Student: How does a binder grip a site where an exposed strand offers backbone hydrogen bonds, but greasy and charged side chains sit side by side? The target is a GIY-YIG domain-containing protein from Maribacter, possibly just one domain of it.

Target: MNLTEELRHSIIERLQLTEKLAKKTNLELSDKEFLIERKELQQENSKKLESRIKSSFNNSEDGIVYTIELLDCNQYQEVKKHFENAKKEKKDGRKYSKVNTENIACKYLYVGSSKGKNLATRMRSHFGLGGKSVYSMHLFYSFPKDVDCKFKISLYKVDMPNQEKNPINLLELYEQELWNQCKPMFGKQSGLL

Starting nanobody: QVQLQESGGGLVQAGGSLKLSCTASGLTSTIANMGWFRQIARKKREFVASISSVAGRTNYLDSVKGRFIISRDDAKNTLYLQMNSLKPEDTAVYYCAATRNLLGPGEVEGYRYWGQGTQVTVSS

Predicted structure:
């Protein structure tokens, strides 16, 4: 078998193993819905919000795919424009996520993945309560003050069977597909893109 | 625990329309997909349509595609099935179903919660 045939065979085998695992994988919605109101994104409320985030997420090794979406409002263009301005100006010296340009169904702000143990830290970053150098939404600084909506965080546990070999990261593949379906305003599609 | 209650079934002439409703109560925040199944007399329940809580993605049985429209009202926790251009072969008990699994399968085994069913009868 020459080198090119060995490479083809290896890729096919990885895809077959990945298909077998995917057929046994579920994306289970958590009963721990987390809702943040716009008024909580104010300086006098930041300590209370941070405490609520820290207490709301499990400290687990589970792979989680999550969505962050807007409820009770439809001012999507104003939200996007305000974020673009915050990113352009590097507001508060922070690094802001990519703004996606072809998104016409805009209720979803972000799609991502994390281990359960890291969710609180990641959510603090998205809401602007963490460090400045992490690429995230930093909503405390990037969300318009006059748009009154709620933020809904939905968590999906990627429930995979135990396996000895997994040559492709299924958590990343499910994040990529959820990103494609949600078409979020912000954040790159994970992986090769 | 989630409870599902169907309504809107009945007798209709071929070519007519009906709109089914399914109201969810209880732990409805745990629902990631909802769907309709039907049971024609002496046959297994078959998938009719589903709708995801993420992005409203829908799937349909091929034989109802273009005639049936599934939709959801999140504020009312209510699932709908608009059935148009009804045929006698659509006669069945229609069941509302729900699951926590975002990868909503087209199979009965993938759904954890079920309603009691509502009869739809289409006369020629």

Tutor: All structures and binding verdicts here are computed, not measured. Numbering is sequential along each chain, not an antibody scheme. Initially, binder CDR3 residues 100 to 103 follow the target's Asn26 to Leu29 strand, CDR1 meets target Leu29 and Asp31, and CDR2 reaches target Tyr108, Leu178 and Gln181. Each step edits the best design so far, the parent.

Student: Is p.Ser53Asp/p.Ala55Lys/p.Leu102Thr/p.Leu103Ile favourable for binding?

Tutor: No, it is predicted to be strongly unfavourable. No reliable pose emerges. In the parent, binder Leu102 and Leu103 cover target Leu27, Tyr156 and Tyr174. Beta-branched replacements may fit poorly there, though the new CDR2 charges could also be responsible.

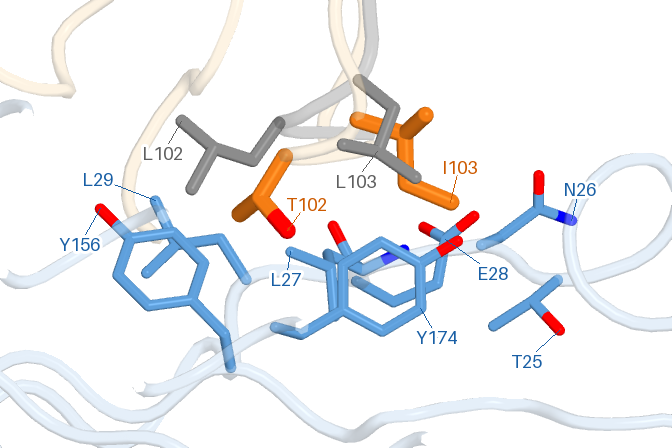
Binder edits p.Leu102Thr/p.Leu103Ile overlaid on the parent's pose near target Leu27, Tyr156 and Tyr174, with old side chains gray, new ones orange and target residues blue. Only one of the repeated predictions is pictured each time, with dashes for its possible hydrogen bonds; some don't hold up in repeat predictions, and the text doesn't count them.

Student: Which way does p.Thr30Pro/p.Ser53Asn/p.Asn101Phe shift affinity?

Tutor: Upward, by prediction, so this becomes the parent. Binder Pro30 extends CDR1's contact from target Asp31 to Leu29 and Glu33. Phe101 trades hydrogen bonds for packing against target Asn26 and Glu28, while Asn53 only grazes the surface. Broader packing may explain the gain.

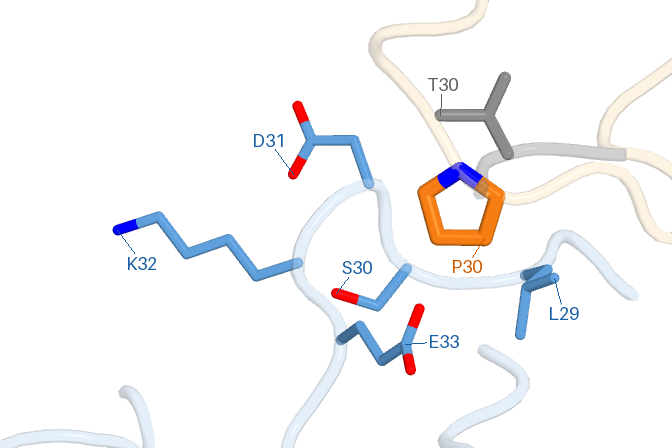
Binder p.Thr30Pro beside target Leu29, Asp31 and Glu33.

Student: Is p.Pro30Ser/p.Ala55Gly/p.Phe101Asn/p.Pro105Ala enhancing or reducing?

Tutor: It is expected to reduce affinity. Binder Ser30 keeps only target Asp31, Gly55 loses the backbone hydrogen bond to target Tyr108, and Ala105 makes no steady contact. Asn101 regains its hydrogen bonds, but both it and Arg100 lose target Glu28.

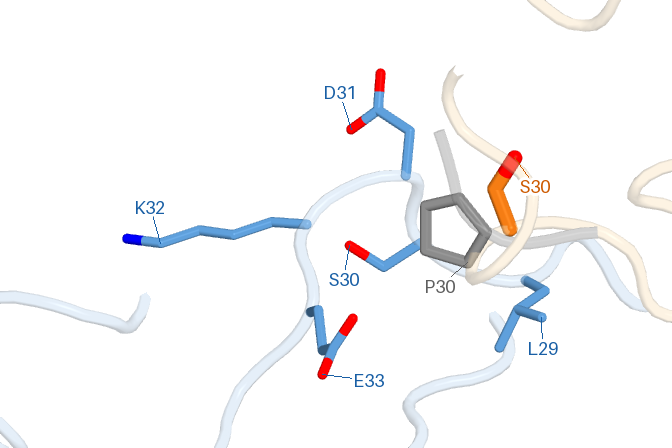
Binder p.Pro30Ser near target Leu29, Asp31 and Glu33.

Student: Does p.Pro30Ser/p.Leu103Phe favour binding?

Tutor: No, it is modelled as unfavourable. Binder Ser30 hardly reaches the target. Phe103 still packs against target Leu27 and Tyr174, with its backbone bond moving from Leu27 to Asn26. Thinner CDR1 packing is a plausible cause, but the edits aren't separated.

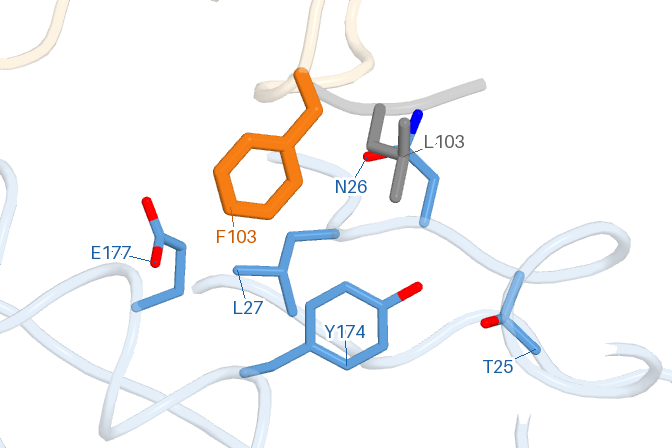
Binder p.Leu103Phe among target Asn26, Leu27 and Tyr174.

Student: Predict the direction for p.Pro30Ile/p.Val54Pro/p.Gly104Pro.

Tutor: Predicted affinity drops sharply, with no convincing complex. Binder Pro30 normally rests on target Leu29 and its neighbours, and Val54 on target Tyr156 and Leu178. Prolines restrict the backbone and might distort CDR2 and CDR3.

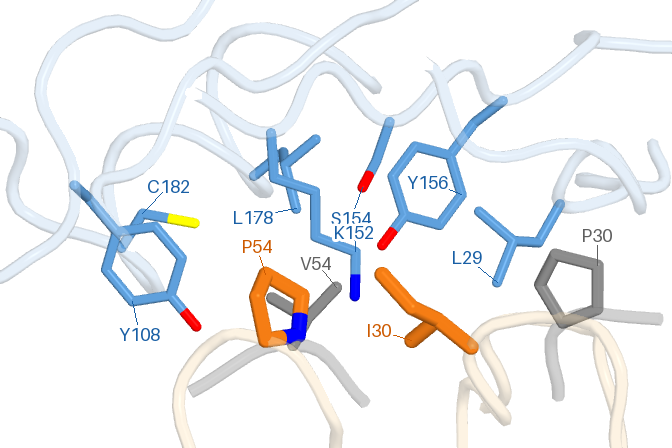
Binder p.Pro30Ile/p.Val54Pro with target Leu29, Tyr156 and Leu178.

Student: Should p.Ser29Thr/p.Phe101Leu/p.Gly106Met/p.Gly110Ala enhance or reduce affinity?

Tutor: It is expected to enhance it, and is carried forward. Binder Thr29 settles against target Asp31, Leu101 keeps phenylalanine's partners, and Pro30 adds target Lys32. Met106 and Ala110 make no lasting contact; replacing glycines might steady CDR3, but that is inference.

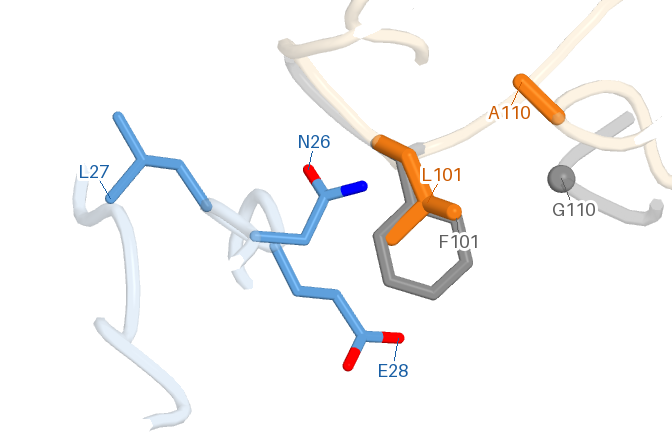
Binder p.Phe101Leu/p.Gly110Ala, with target Asn26, Leu27 and Glu28.

Student: Is p.Arg57Ala/p.Arg112Lys a favourable change?

Tutor: It is predicted to be about neutral, so the parent stays. Binder Ala57 gives up arginine's packing on target Gln181, suggesting that contact matters little. Position 112 has no steady contact either way.

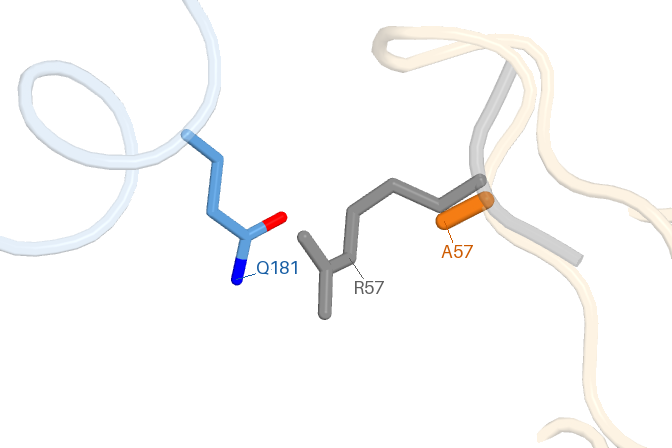
Binder p.Arg57Ala opposite target Gln181.

Student: Where does p.Thr29Ser/p.Leu102Tyr send affinity?

Tutor: Far downward, in the prediction. Binder Ser29 still touches target Asp31. Tyr102 keeps the backbone pairing with target Leu27 but leaves Tyr156 for Leu178, and neighbouring Leu103 stops packing on target Leu27. The larger ring probably fits leucine's place badly.

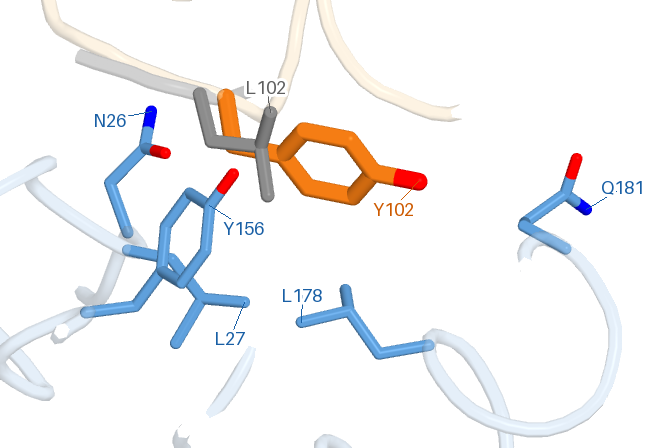
Binder p.Leu102Tyr among target Leu27, Tyr156 and Leu178.

Student: Is p.Thr28Arg/p.Pro30Ser/p.Asn53Leu/p.Arg100Ile enhancing or reducing?

Tutor: It is expected to be strongly reducing, and yields no trustworthy pose. The parent's Arg100 forms a salt bridge with target Glu28, and its Asn53 hydrogen-bonds to target Tyr156. Hydrocarbon side chains can do neither, though the CDR1 edits may contribute too.

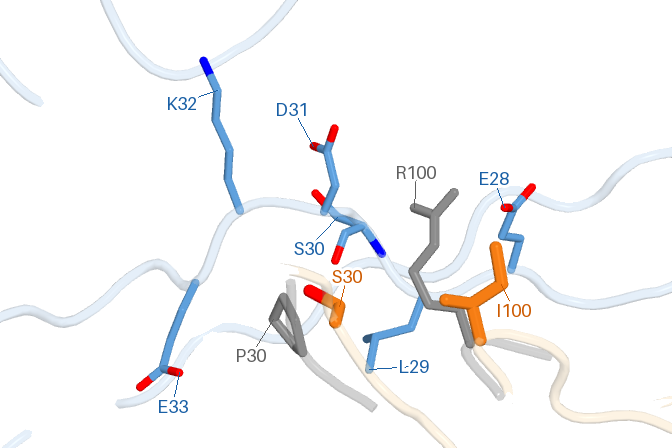
Binder p.Pro30Ser/p.Arg100Ile overlaid on the parent's pose near target Glu28, Leu29 and Asp31.

Student: Would p.Thr29Ser/p.Asn53Ser/p.Leu101Asn be favourable?

Tutor: No, predicted binding weakens. Binder Ser29 retains target Asp31, and Ser53 retains the bond to target Tyr156, adding a backbone bond to Tyr108. Asn101 hydrogen-bonds to target Asn26 and Leu27 but abandons Glu28. New hydrogen bonds must repay the cost of shedding water, and these may not offset the lost packing.

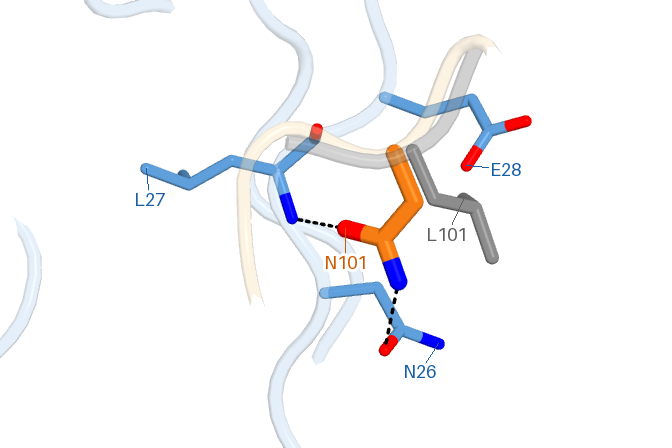
Binder p.Leu101Asn beside target Asn26, Leu27 and Glu28.

Student: Which direction does p.Pro30His/p.Leu101Pro take affinity?

Tutor: Steeply down, by prediction, without a dependable pose. Binder Pro30's packing along target Leu29 to Glu33 is at stake, and proline at 101 could bend the segment that pairs with the target strand.

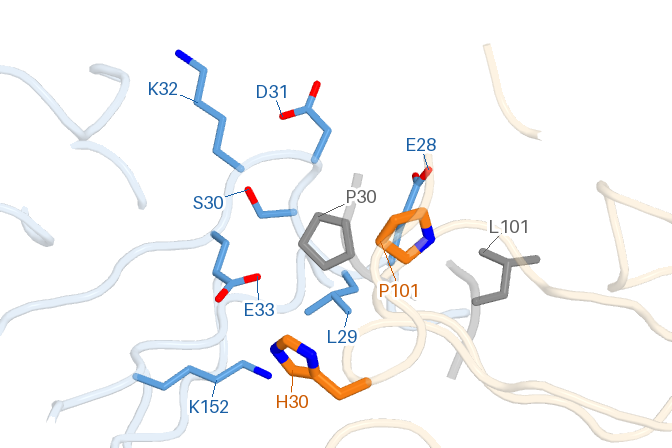
Binder p.Pro30His/p.Leu101Pro overlaid on the parent's pose near target Glu28, Leu29 and Glu33.

Student: Do you expect p.Pro30Asn/p.Ile31Phe to enhance or reduce affinity?

Tutor: The expectation is enhancement, making this the parent. Binder Asn30 gives up target Asp31 and Lys32, keeps Leu29 and Glu33, and hydrogen-bonds to the backbone of target Ser30. Binder Thr28 replaces Thr29 against target Asp31. Phe31, like isoleucine, just brushes target Leu29. The new bond may help, though phenylalanine could be shaping the loop.

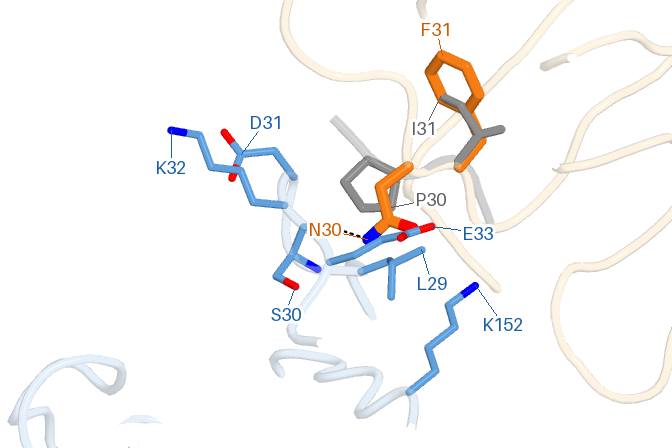
Binder p.Pro30Asn/p.Ile31Phe near target Leu29, Ser30 and Glu33.

Student: Is p.Asn30Ser/p.Asn53Ser/p.Val54His/p.Arg100Leu favourable?

Tutor: No, it is computed to be very unfavourable, with no credible pose. All three loops change at contact points, including binder Val54 on target Leu178 and Arg100 on target Leu29 and Asp31, so no single cause can be assigned.

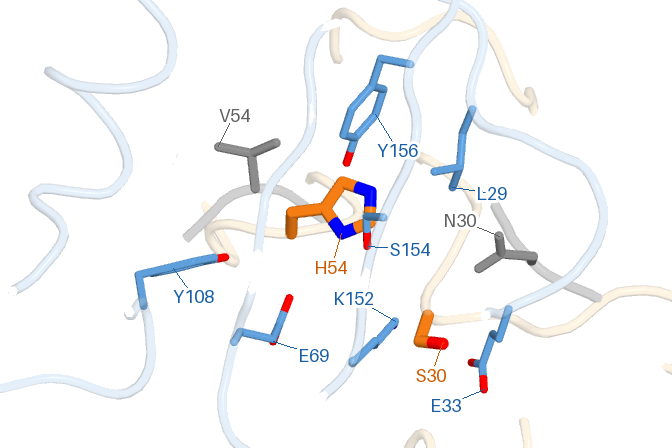
Binder p.Asn30Ser/p.Val54His overlaid on the parent's pose near target Leu29, Glu33 and Tyr156.

Student: Predict the shift for p.Thr28Ile/p.Asn53Asp/p.Leu101Asn/p.Leu103Phe.

Tutor: Affinity is predicted to fall a long way. Binder Ile28 keeps target Asp31, Asp53 gains a salt bridge to target Lys152, and Phe103 reaches target Thr25. However, Asn101 loses its packing and Phe103 its backbone bond to target Asn26. A loosened grip on the strand may outweigh the new charge pair.

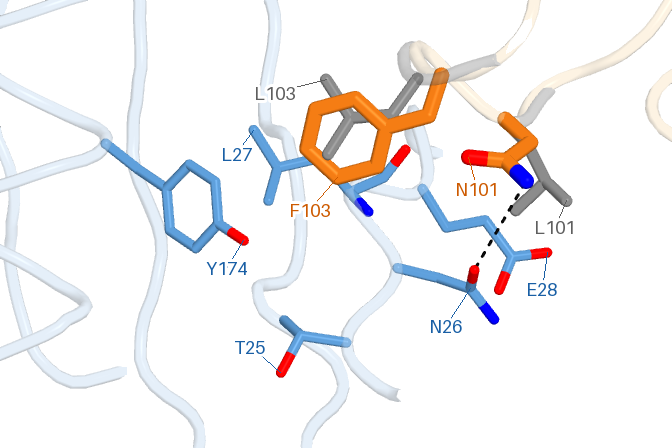
Binder p.Leu101Asn/p.Leu103Phe near target Asn26, Glu28 and Tyr174.

Student: Is p.Thr28Ile/p.Asn30Arg/p.Leu103Ile enhancing or reducing?

Tutor: It is expected to be reducing. Binder Ile28 leaves target Asp31, and Ile103 loses target Leu27. Arg30 adds hydrogen bonds to target Ser154 and the Lys32 backbone, but brings positive charge close to target Lys152. Repulsion and lost packing could both count.

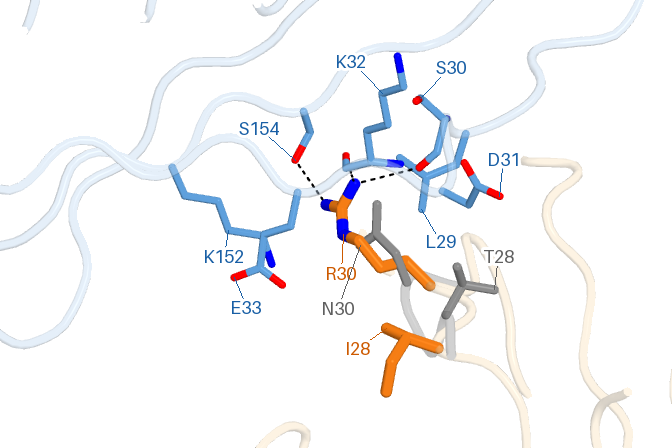
Binder p.Thr28Ile/p.Asn30Arg with target Asp31, Lys152 and Ser154.

Student: Does p.Phe31Trp/p.Arg57Gln/p.Arg100Phe/p.Leu103Met favour binding?

Tutor: No, it is predicted to be much worse, and no reliable complex forms. Binder position 31 is marginal and Arg57 seemed dispensable, so suspicion falls on Arg100, against target Leu29 and Asp31, and Leu103, against target Leu27 and Tyr174.

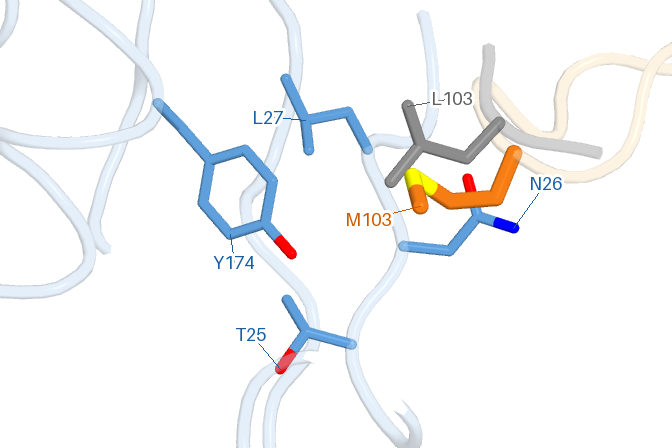
Binder p.Leu103Met overlaid on the parent's pose near target Asn26, Leu27 and Tyr174.

Student: Which way does p.Asn53Asp/p.Arg100Tyr/p.Leu103Thr move affinity?

Tutor: Sharply downward, as modelled, with no convincing pose. Binder Tyr100 removes a positive charge near target Glu28 and Asp31, while Thr103 offers less hydrocarbon to target Leu27 and Tyr174. Asp53 allowed a pose earlier, though in a much poorer design.

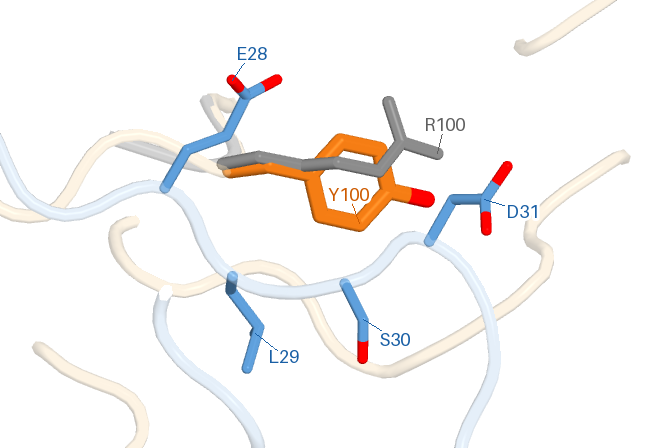
Binder p.Arg100Tyr overlaid on the parent's pose near target Glu28, Leu29 and Asp31.

Student: Which design is best overall?

Tutor: The one carrying p.Ser29Thr/p.Thr30Asn/p.Ile31Phe/p.Ser53Asn/p.Asn101Leu/p.Gly106Met/p.Gly110Ala relative to the start. It is predicted to bind far better, with a confidently modelled interface.

Final nanobody: QVQLQESGGGLVQAGGSLKLSCTASGLTTNFANMGWFRQIARKKREFVASISNVAGRTNYLDSVKGRFIISRDDAKNTLYLQMNSLKPEDTAVYYCAATRLLLGPMEVEAYRYWGQGTQVTVSS

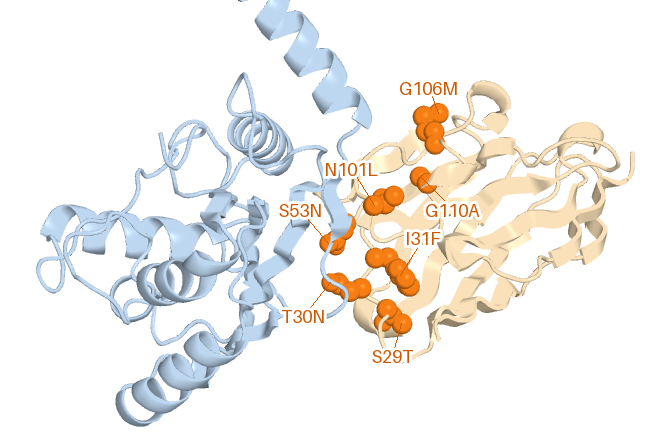
The whole final complex, target pale blue and binder pale orange, with side chains that differ from the start as orange spheres.

Student: So what does this target want from a binder?

Tutor: The predictions favour a CDR3 that pairs its backbone with the target's Asn26 to Leu29 strand. That means arginine at binder 100, near target Glu28 and Asp31; a hydrophobic residue such as leucine at 101; and leucines at 102 and 103, covering target Leu27, Tyr156 and Tyr174.

In CDR1, they favour asparagine or proline at 30, against target Leu29 and Glu33. In CDR2, they favour Asn53 bonding to target Tyr156, Val54 against target Leu178, and Ala55 with its backbone bond to target Tyr108.

They disfavour replacing binder Arg100, Leu102 or Leu103, new prolines at 54, 101 or 104, serine or bulky residues at 30, and returning to asparagine at 101. Because edits always come in groups, each preference is an inference, but extra hydrogen bonds or salt bridges repeatedly fail to rescue designs that give up packing on the strand.